Mutating a nanobody against an Arthrobacter DUF2695 domain-containing protein

The target was a DUF2695 domain-containing protein from Arthrobacter.

Target sequence: MDDQQVPDIEGQLRLLSDQLTLPKPGECLLCYTYRMLEFGCNGLIWARHYRDLMAPRATGLEARLAAKGGYCDCEIFANGYEPNADLWDPGGYCAEHQPDPLPPCQQVRRGSTQPCRLWRPRWRPPGGRVYRWW

Starting nanobody, numbered sequentially: EVQLQASGGGFVQPGGSLRLSCAASGAIFNVLLMGWFRQAPGKEREFVSAITMKSGGTHYYADSVKGRFTISRDNSKNTVYLQMNSLRAEDTATYYCAWVTLESSGENKIYWGQGTQVTVSS

Predicted complex (target, then binder):
């Protein structure tokens, strides 16, 4: 008898959790991490979860994010990256405007930790360490 | 280190209502969902309801309780609730809450409460 066809209670909870937390096919690191922030921010838990599932060979991810000021998942967006305003405007800084929802991810190749075109790097002041994505 | 305290059980006649609460005693990070389960004597524990922690939270219910039970949460109090209406004798059970997290290892951890007794009898 196949035990996988009759999951116990904890197995059922894990299946539901997977529905909530798995990256979508082709989804980039930043689209994934952005939508996971509604569960909270605690270090780089979402960026690492993405890496472990979608890009396990990207062992330098934390250092690359830190070089852009991303020491936790929310700082990736506060310091490292911003929406590409040519494609969408989340607003969110004015209580009178509704932000655009995150559009469908424009996707990245398998194994990539690069952002899709919905995102662009924030400007950094002179004297900071230069970090090149790639 | 974190404990969940379930409360609000009691005795009620068929057709009555009860409201269960489940509160966390400490900080839990990266909570994905909270749920209610029940176990009647001599039976296995079964799913009742769950709510996700994201904005606009998705609500899940077992078929046997749909339309009668409502799950909700209060983030400011670290508490999940189960409003149970139109109670029936078959709802008699010990009710357990569970919270599910994503750990830094990438695996889920499930926290269980002690349980609160619900008895529906005429």
């Amino acid at each position: 008898m196949d035990d996988q066809q009759v999951p116990d209670i904890e197995g059922q909870l894990r299946l539901l959790s997977d529905q909530l937390t798995l990256p979508k096919p082709g989804e980039c690191l930043l689209c994934y991490t952005y939508r996971m922030l509604e569960f909270g921010c605690n270090g780089l838990i979402w960026a690492r979860h993405y890496r472990d599932l979608m890009a396990p060979r990207a062992t330098g991810l934390e250092a690359r994010l830190a070089a852009k000021g991303g020491y936790c998942d929310c700082e990736i967006f506060a310091n490292g990256y911003e929406p590409n305003a040519d494609l969408w405007d989340p607003g969110g800084y004015c209580a009178e405007h509704q932000p655009d929802p995150l559009p469908p991810c424009q996707q990245v190749r398998r194994g990539s930790t690069q952002p899709c075109r919905l995102w662009r790097p924030r400007w950094r002041p002179p004297g900071g360490r230069v970090y090149r994505w790639w | 280190e974190v404990q969940l305290q379930a409360s609000g059980g009691g005795f009620v006649q068929p057709g009555g209502s009860l409201r269960l609460s489940c509160a966390a005693s400490g900080a839990i990070f990266n909570v994905l969902l909270m749920g209610w389960f029940r176990q009647a004597p001599g039976k296995e524990r079964e799913f009742v309801s769950a709510i996700t922690m994201k904005s606009g939270g998705t609500h899940y219910y077992a078929d046997s309780v749909k339309g009668r039970f409502t799950i909700s949460r209060d983030n400011s109090k670290n508490t999940v609730y189960l409003q149970m209406n139109s109670l029936r004798a078959e709802d008699t059970a010990t009710y357990y809450c569970a919270w599910v997290t994503l750990e830094s290892s990438g695996e889920n951890k499930i926290y269980w409460g002690q349980g609160t007794q619900v008895t529906v009898s005429s």

All structures and effects below came from comparing computer predictions, and none was measured.

The first trial was Leu33Asp, in CDR1, where leucine lay against the target's Leu16 and Leu20. The mutation was predicted to be severely damaging. No reliable binding pose emerged, probably because a short, charged side chain is costly to bury among leucines. The starting design remained the parent sequence.

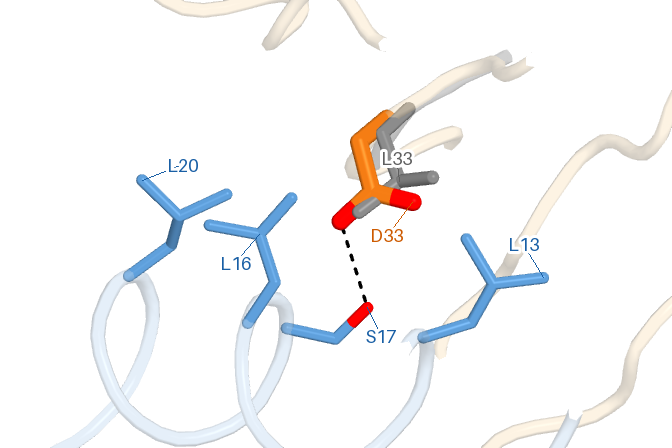
Leu33Asp near the target's Leu13, Leu16, Ser17 and Leu20, with the old side chain gray, the new one orange and target residues blue. Here and below, any dashes link polar atoms that lie close in one sampled model; only those that persist from model to model count as bonds in the text.

Trial 2 was Met53Ala+Lys54Glu, in CDR2. Both original residues touched the target's Phe39. The pair was predicted to improve binding and entered the parent sequence. Ala53 and Glu54 still met Phe39, and Glu54 also reached the target's Glu38. Two neighboring acids offer no obvious explanation for a gain, and neither mutation could be credited separately.

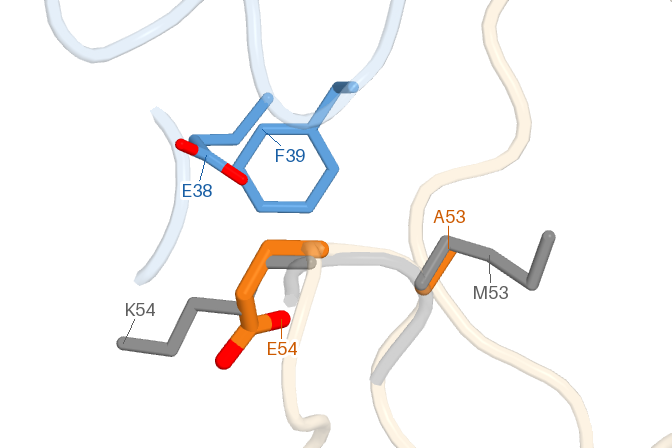
Met53Ala+Lys54Glu beside the target's Glu38 and Phe39.

Trial 3 combined Asn30Asp+Glu103Gln. Asn30 in CDR1 rested on the target's Ile45, which Glu103 in CDR3 only grazed. Together they were predicted to weaken binding and were dropped. Both positions kept those contacts, and Asp30 added a hydrogen bond to the target's Asn42. A charge beside Ile45 may have cost more than that bond returned, but the contacts did not settle the cause.

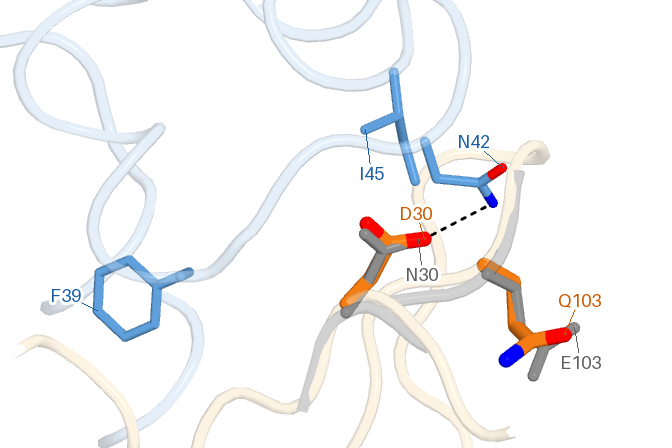
Asn30Asp+Glu103Gln with the target's Phe39, Asn42 and Ile45.

In trial 4, Leu33Arg replaced the leucine facing the target's Leu16 and Leu20. This was predicted to impair binding greatly and was discarded. Arginine merely brushed Leu13, Leu16, Ser17 and Leu20, and the nanobody's Tyr60 lost Leu16. New hydrogen bonds from its Asn108 did not compensate. With both charges faring badly, position 33 seemed to need a snug nonpolar fit.

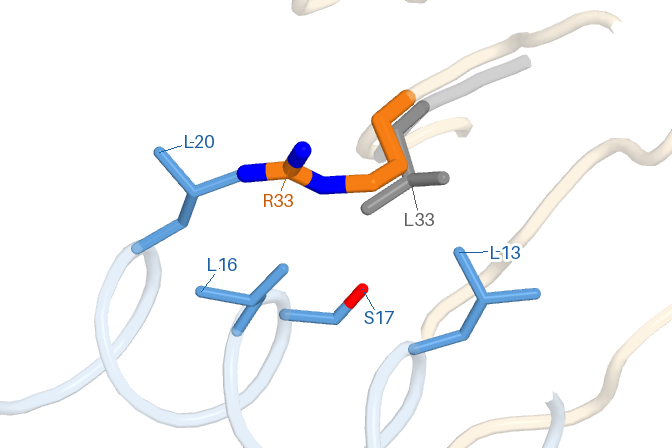
Leu33Arg among the target's Leu13, Leu16, Ser17 and Leu20.

Trial 5 was Leu102Phe, at a CDR3 position touching the target's Ile45, Trp46 and His49. It was predicted to be advantageous and was carried forward. Phenylalanine kept those partners and extended to Thr21, so the larger ring probably filled this partly aromatic patch more completely. Elsewhere, the nanobody's Asn30 gained a hydrogen bond to the target's Phe39 backbone, and Asn108 gained one to Asp18.

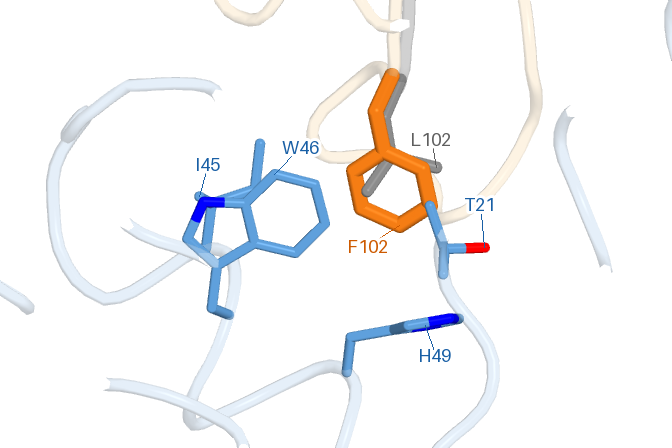
Leu102Phe with the target's Thr21, Ile45, Trp46 and His49.

Trial 6, Ser104Asn, changed a CDR3 serine that only skimmed the target's Ile45. The mutation was predicted to be tolerated, with no clear gain, so the parent sequence stood. Asparagine formed a hydrogen bond to the target's Arg48. Such a bond at the rim of an interface may do little more than replace one with water.

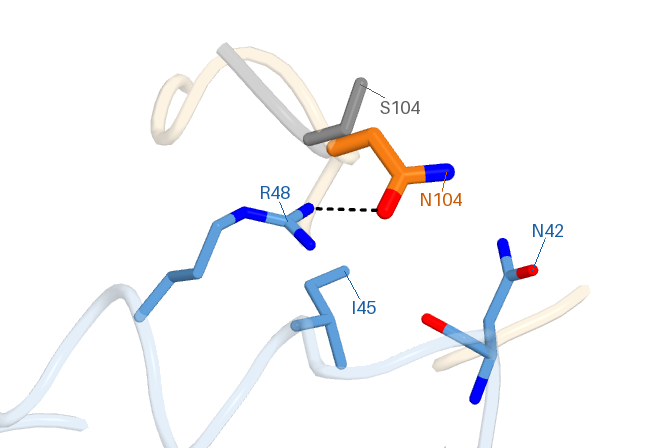
Ser104Asn near the target's Asn42, Ile45 and Arg48.

Trial 7 was Thr52Ile, in CDR2, where threonine contacted the target's Leu20. Binding was predicted to stay about the same, and threonine was retained. Isoleucine touched both Leu20 and Phe39, but the nanobody's Ala53 lost Phe39 and Tyr60 lost Leu16. The extra bulk apparently traded one set of contacts for another.

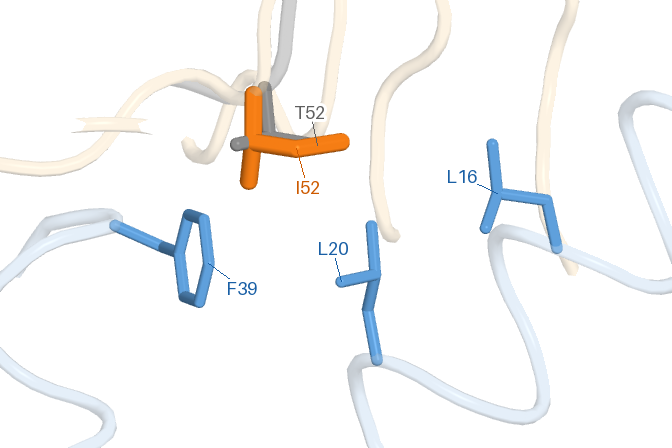
Thr52Ile with the target's Leu16, Leu20 and Phe39.

Trial 8 introduced Ala53Met+Glu54Arg. Ala53 sat against the target's Phe39, and Glu54 against Glu38 and Phe39. The combination was predicted to be damaging and was not kept. The new residues had the same partners, and Arg54 showed no salt bridge to Glu38. As in trial 2, a small residue followed by an acid did better than methionine followed by a base, though the contacts did not reveal why.

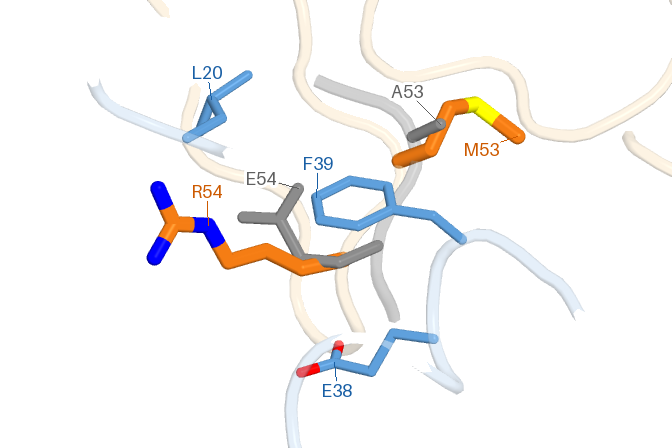
Ala53Met+Glu54Arg beside the target's Leu20, Glu38 and Phe39.

Trial 9 paired Thr52Val+Val100Tyr. Thr52 touched the target's Leu20, while Val100 in CDR3 touched Leu13. These mutations were predicted to impair binding, leaving the parent sequence unchanged. Val52 added Phe39 and Tyr100 added Ser17, but the nanobody's Ala53 came off Phe39, and Asn30 and Asn108 lost hydrogen bonds to Phe39 and Arg14, respectively, although Asn108 found Ser17. Since isoleucine had been tolerated at 52, crowding by tyrosine was the likelier cause, but it was never tested alone.

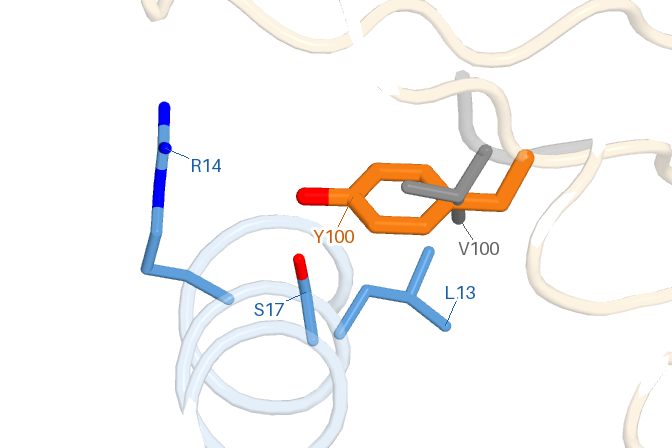
Val100Tyr with the target's Leu13, Arg14 and Ser17.

Trial 10 was Leu33Gln. In the parent sequence at this stage, the leucine leaned on the target's Leu16. Glutamine was predicted to weaken binding and was set aside. It kept Leu16 and hydrogen-bonded to the target's Ser17 and the Leu13 backbone, while the nanobody's Asn30 lost its bond to Phe39. A neutral polar group seemed less costly here than a charge, yet still a poor substitute for hydrocarbon.

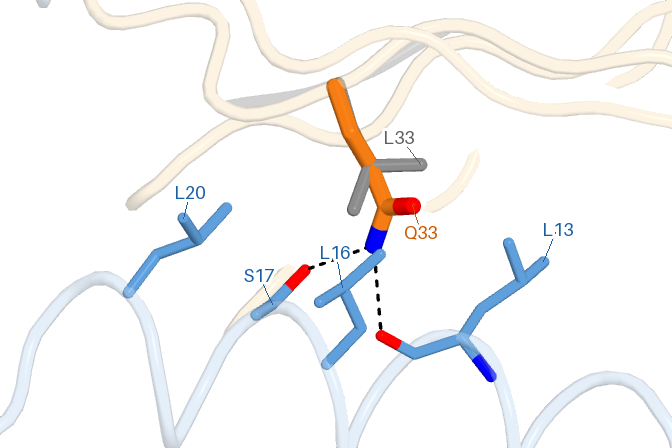
Leu33Gln among the target's Leu13, Leu16, Ser17 and Leu20.

In trial 11, Thr52Ile+Ser104Phe altered the threonine on the target's Leu20 and the serine just within reach of Ile45. The pair was predicted to be tolerated without benefit and was not adopted. Ile52 again added Phe39 as the nanobody's Tyr60 lost Leu16, and Phe104 lay against the target's Arg48. Thr52Ile alone had been neutral, so the ring at 104 probably contributed little.

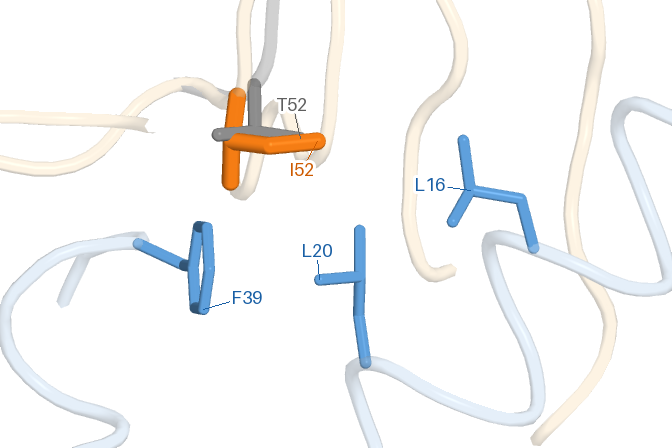
Thr52Ile near the target's Leu16, Leu20 and Phe39.

Trial 12, Ile110Gly, removed a CDR3 side chain that contacted the target's Glu10, Leu13 and Arg14. The change was predicted to be damaging, and isoleucine stayed. Glycine made no lasting contact with the target, and the nanobody's Asn108 lost its backbone hydrogen bond to Arg14. Uncovering this stretch of helix, and perhaps loosening the loop, likely accounted for the loss.

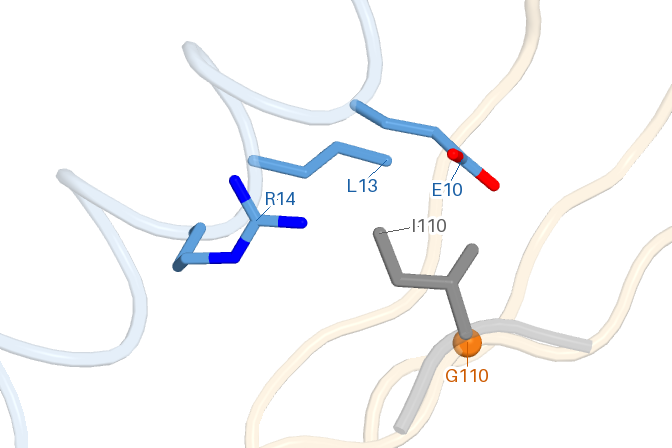
Ile110Gly with the target's Glu10, Leu13 and Arg14.

Trial 13 was Phe102Met, replacing the ring that touched the target's Thr21, Ile45, Trp46 and His49. The predicted effect was neutral, so phenylalanine remained. Methionine gave up Ile45 but held the rest, while the nanobody's Leu32 picked up Trp46 and Asn30 rearranged against Phe39 and Gly40. Both residues reached Thr21 where leucine had not, suggesting that hydrophobic reach mattered more than aromaticity.

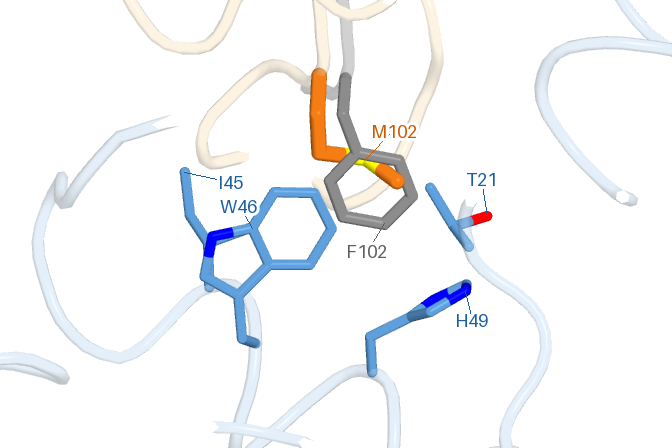
Phe102Met with the target's Thr21, Ile45, Trp46 and His49.

Trial 14 put Ser104Arg at the serine lightly touching the target's Ile45. Arginine was predicted to leave binding essentially unchanged and was not carried forward. It lay along Ile45 and hydrogen-bonded to the target's Asn42, but also approached the similarly charged Arg48. These effects may have canceled, although the tolerance of asparagine and phenylalanine pointed more simply to an undemanding position.

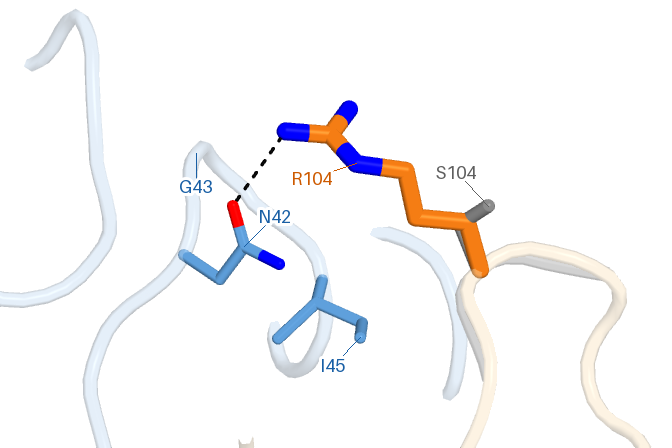
Ser104Arg near the target's Asn42, Gly43 and Ile45.

Trial 15 combined Glu54Tyr+Phe102Thr. Glu54 met the target's Glu38 and Phe39, and Phe102 spanned Thr21, Ile45, Trp46 and His49. This was predicted to weaken binding sharply and was rejected. Tyr54 kept the same partners, but Thr102 retained only Trp46. The nanobody's Asn30 and Ala53 also lost their hold on Phe39, and Ser55 its bond to Glu38. Emptying the patch around 102 was a plausible cause, though tyrosine could also have disturbed CDR2.

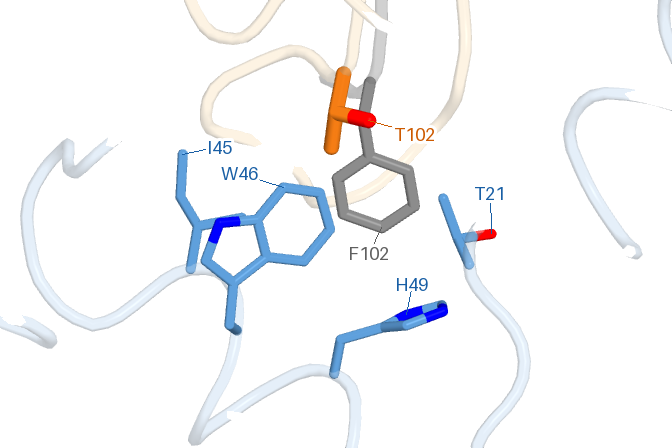
Phe102Thr with the target's Thr21, Ile45, Trp46 and His49.

Trial 16 was Asn108Tyr, in CDR3, where asparagine had a backbone hydrogen bond to the target's Arg14 and another bond to Asp18. The mutation was predicted to strengthen binding and joined the parent sequence. Tyrosine lay across Arg14, Ser17 and Asp18, hydrogen-bonding to Thr21 and to both the side chain and backbone of Asp18. The nanobody's Leu32, Phe102 and Ile110 gave up Ser17, Thr21 and Arg14, respectively. A broad ring with a hydroxyl probably suited this polar stretch of helix well enough to outweigh those losses.

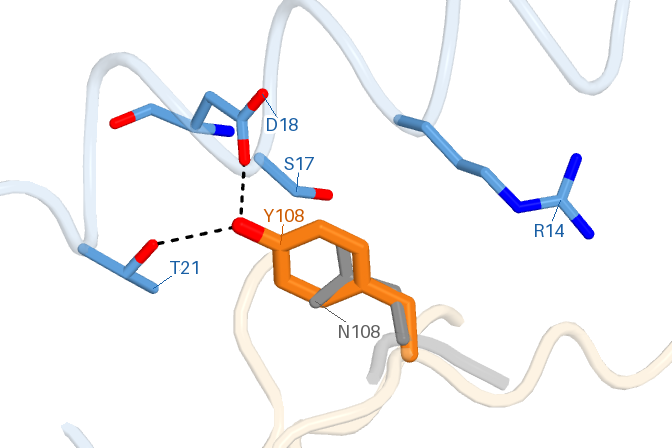
Asn108Tyr with the target's Arg14, Ser17, Asp18 and Thr21.

The best design overall carried Met53Ala+Lys54Glu+Leu102Phe+Asn108Tyr. It had a confidently modelled interface and was predicted to bind far better than the starting nanobody.

Final sequence: EVQLQASGGGFVQPGGSLRLSCAASGAIFNVLLMGWFRQAPGKEREFVSAITAESGGTHYYADSVKGRFTISRDNSKNTVYLQMNSLRAEDTATYYCAWVTFESSGEYKIYWGQGTQVTVSS

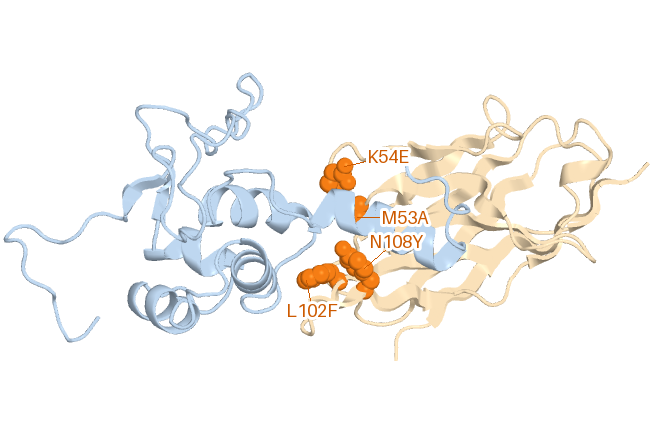
The whole final complex, with the target pale blue, the nanobody pale orange and the side chains that differ from the start as orange spheres.

For this target, the predictions favored hydrophobic cover along the helix bearing Ile9, Leu13, Leu16 and Leu20. The nanobody's Leu33 and Ile110 were the tested supports there, accompanied by Val100, Thr52 and the framework residues Phe37, Tyr60 and Trp112. The target's Ile45, Trp46 and His49 favored a large nonpolar side chain at nanobody position 102, either phenylalanine or methionine. The polar surface from the target's Arg14 to Thr21 favored tyrosine at 108, which offered both packing and hydrogen bonds. Beside the target's Glu38 and Phe39, the preferred CDR2 pair was Ala53 with Glu54.

The predictions argued against charged or polar residues at nanobody position 33, glycine at 110, and methionine at 53 paired with a base at 54. Threonine at 102, tyrosine at 54 or 100, and the Asn30Asp+Glu103Gln pair also deserve caution, though each was seen only in combination. Position 104 accepted varied chemistry and 52 accepted isoleucine, but neither brought a predicted gain, so an added contact alone was not enough to favor a mutation.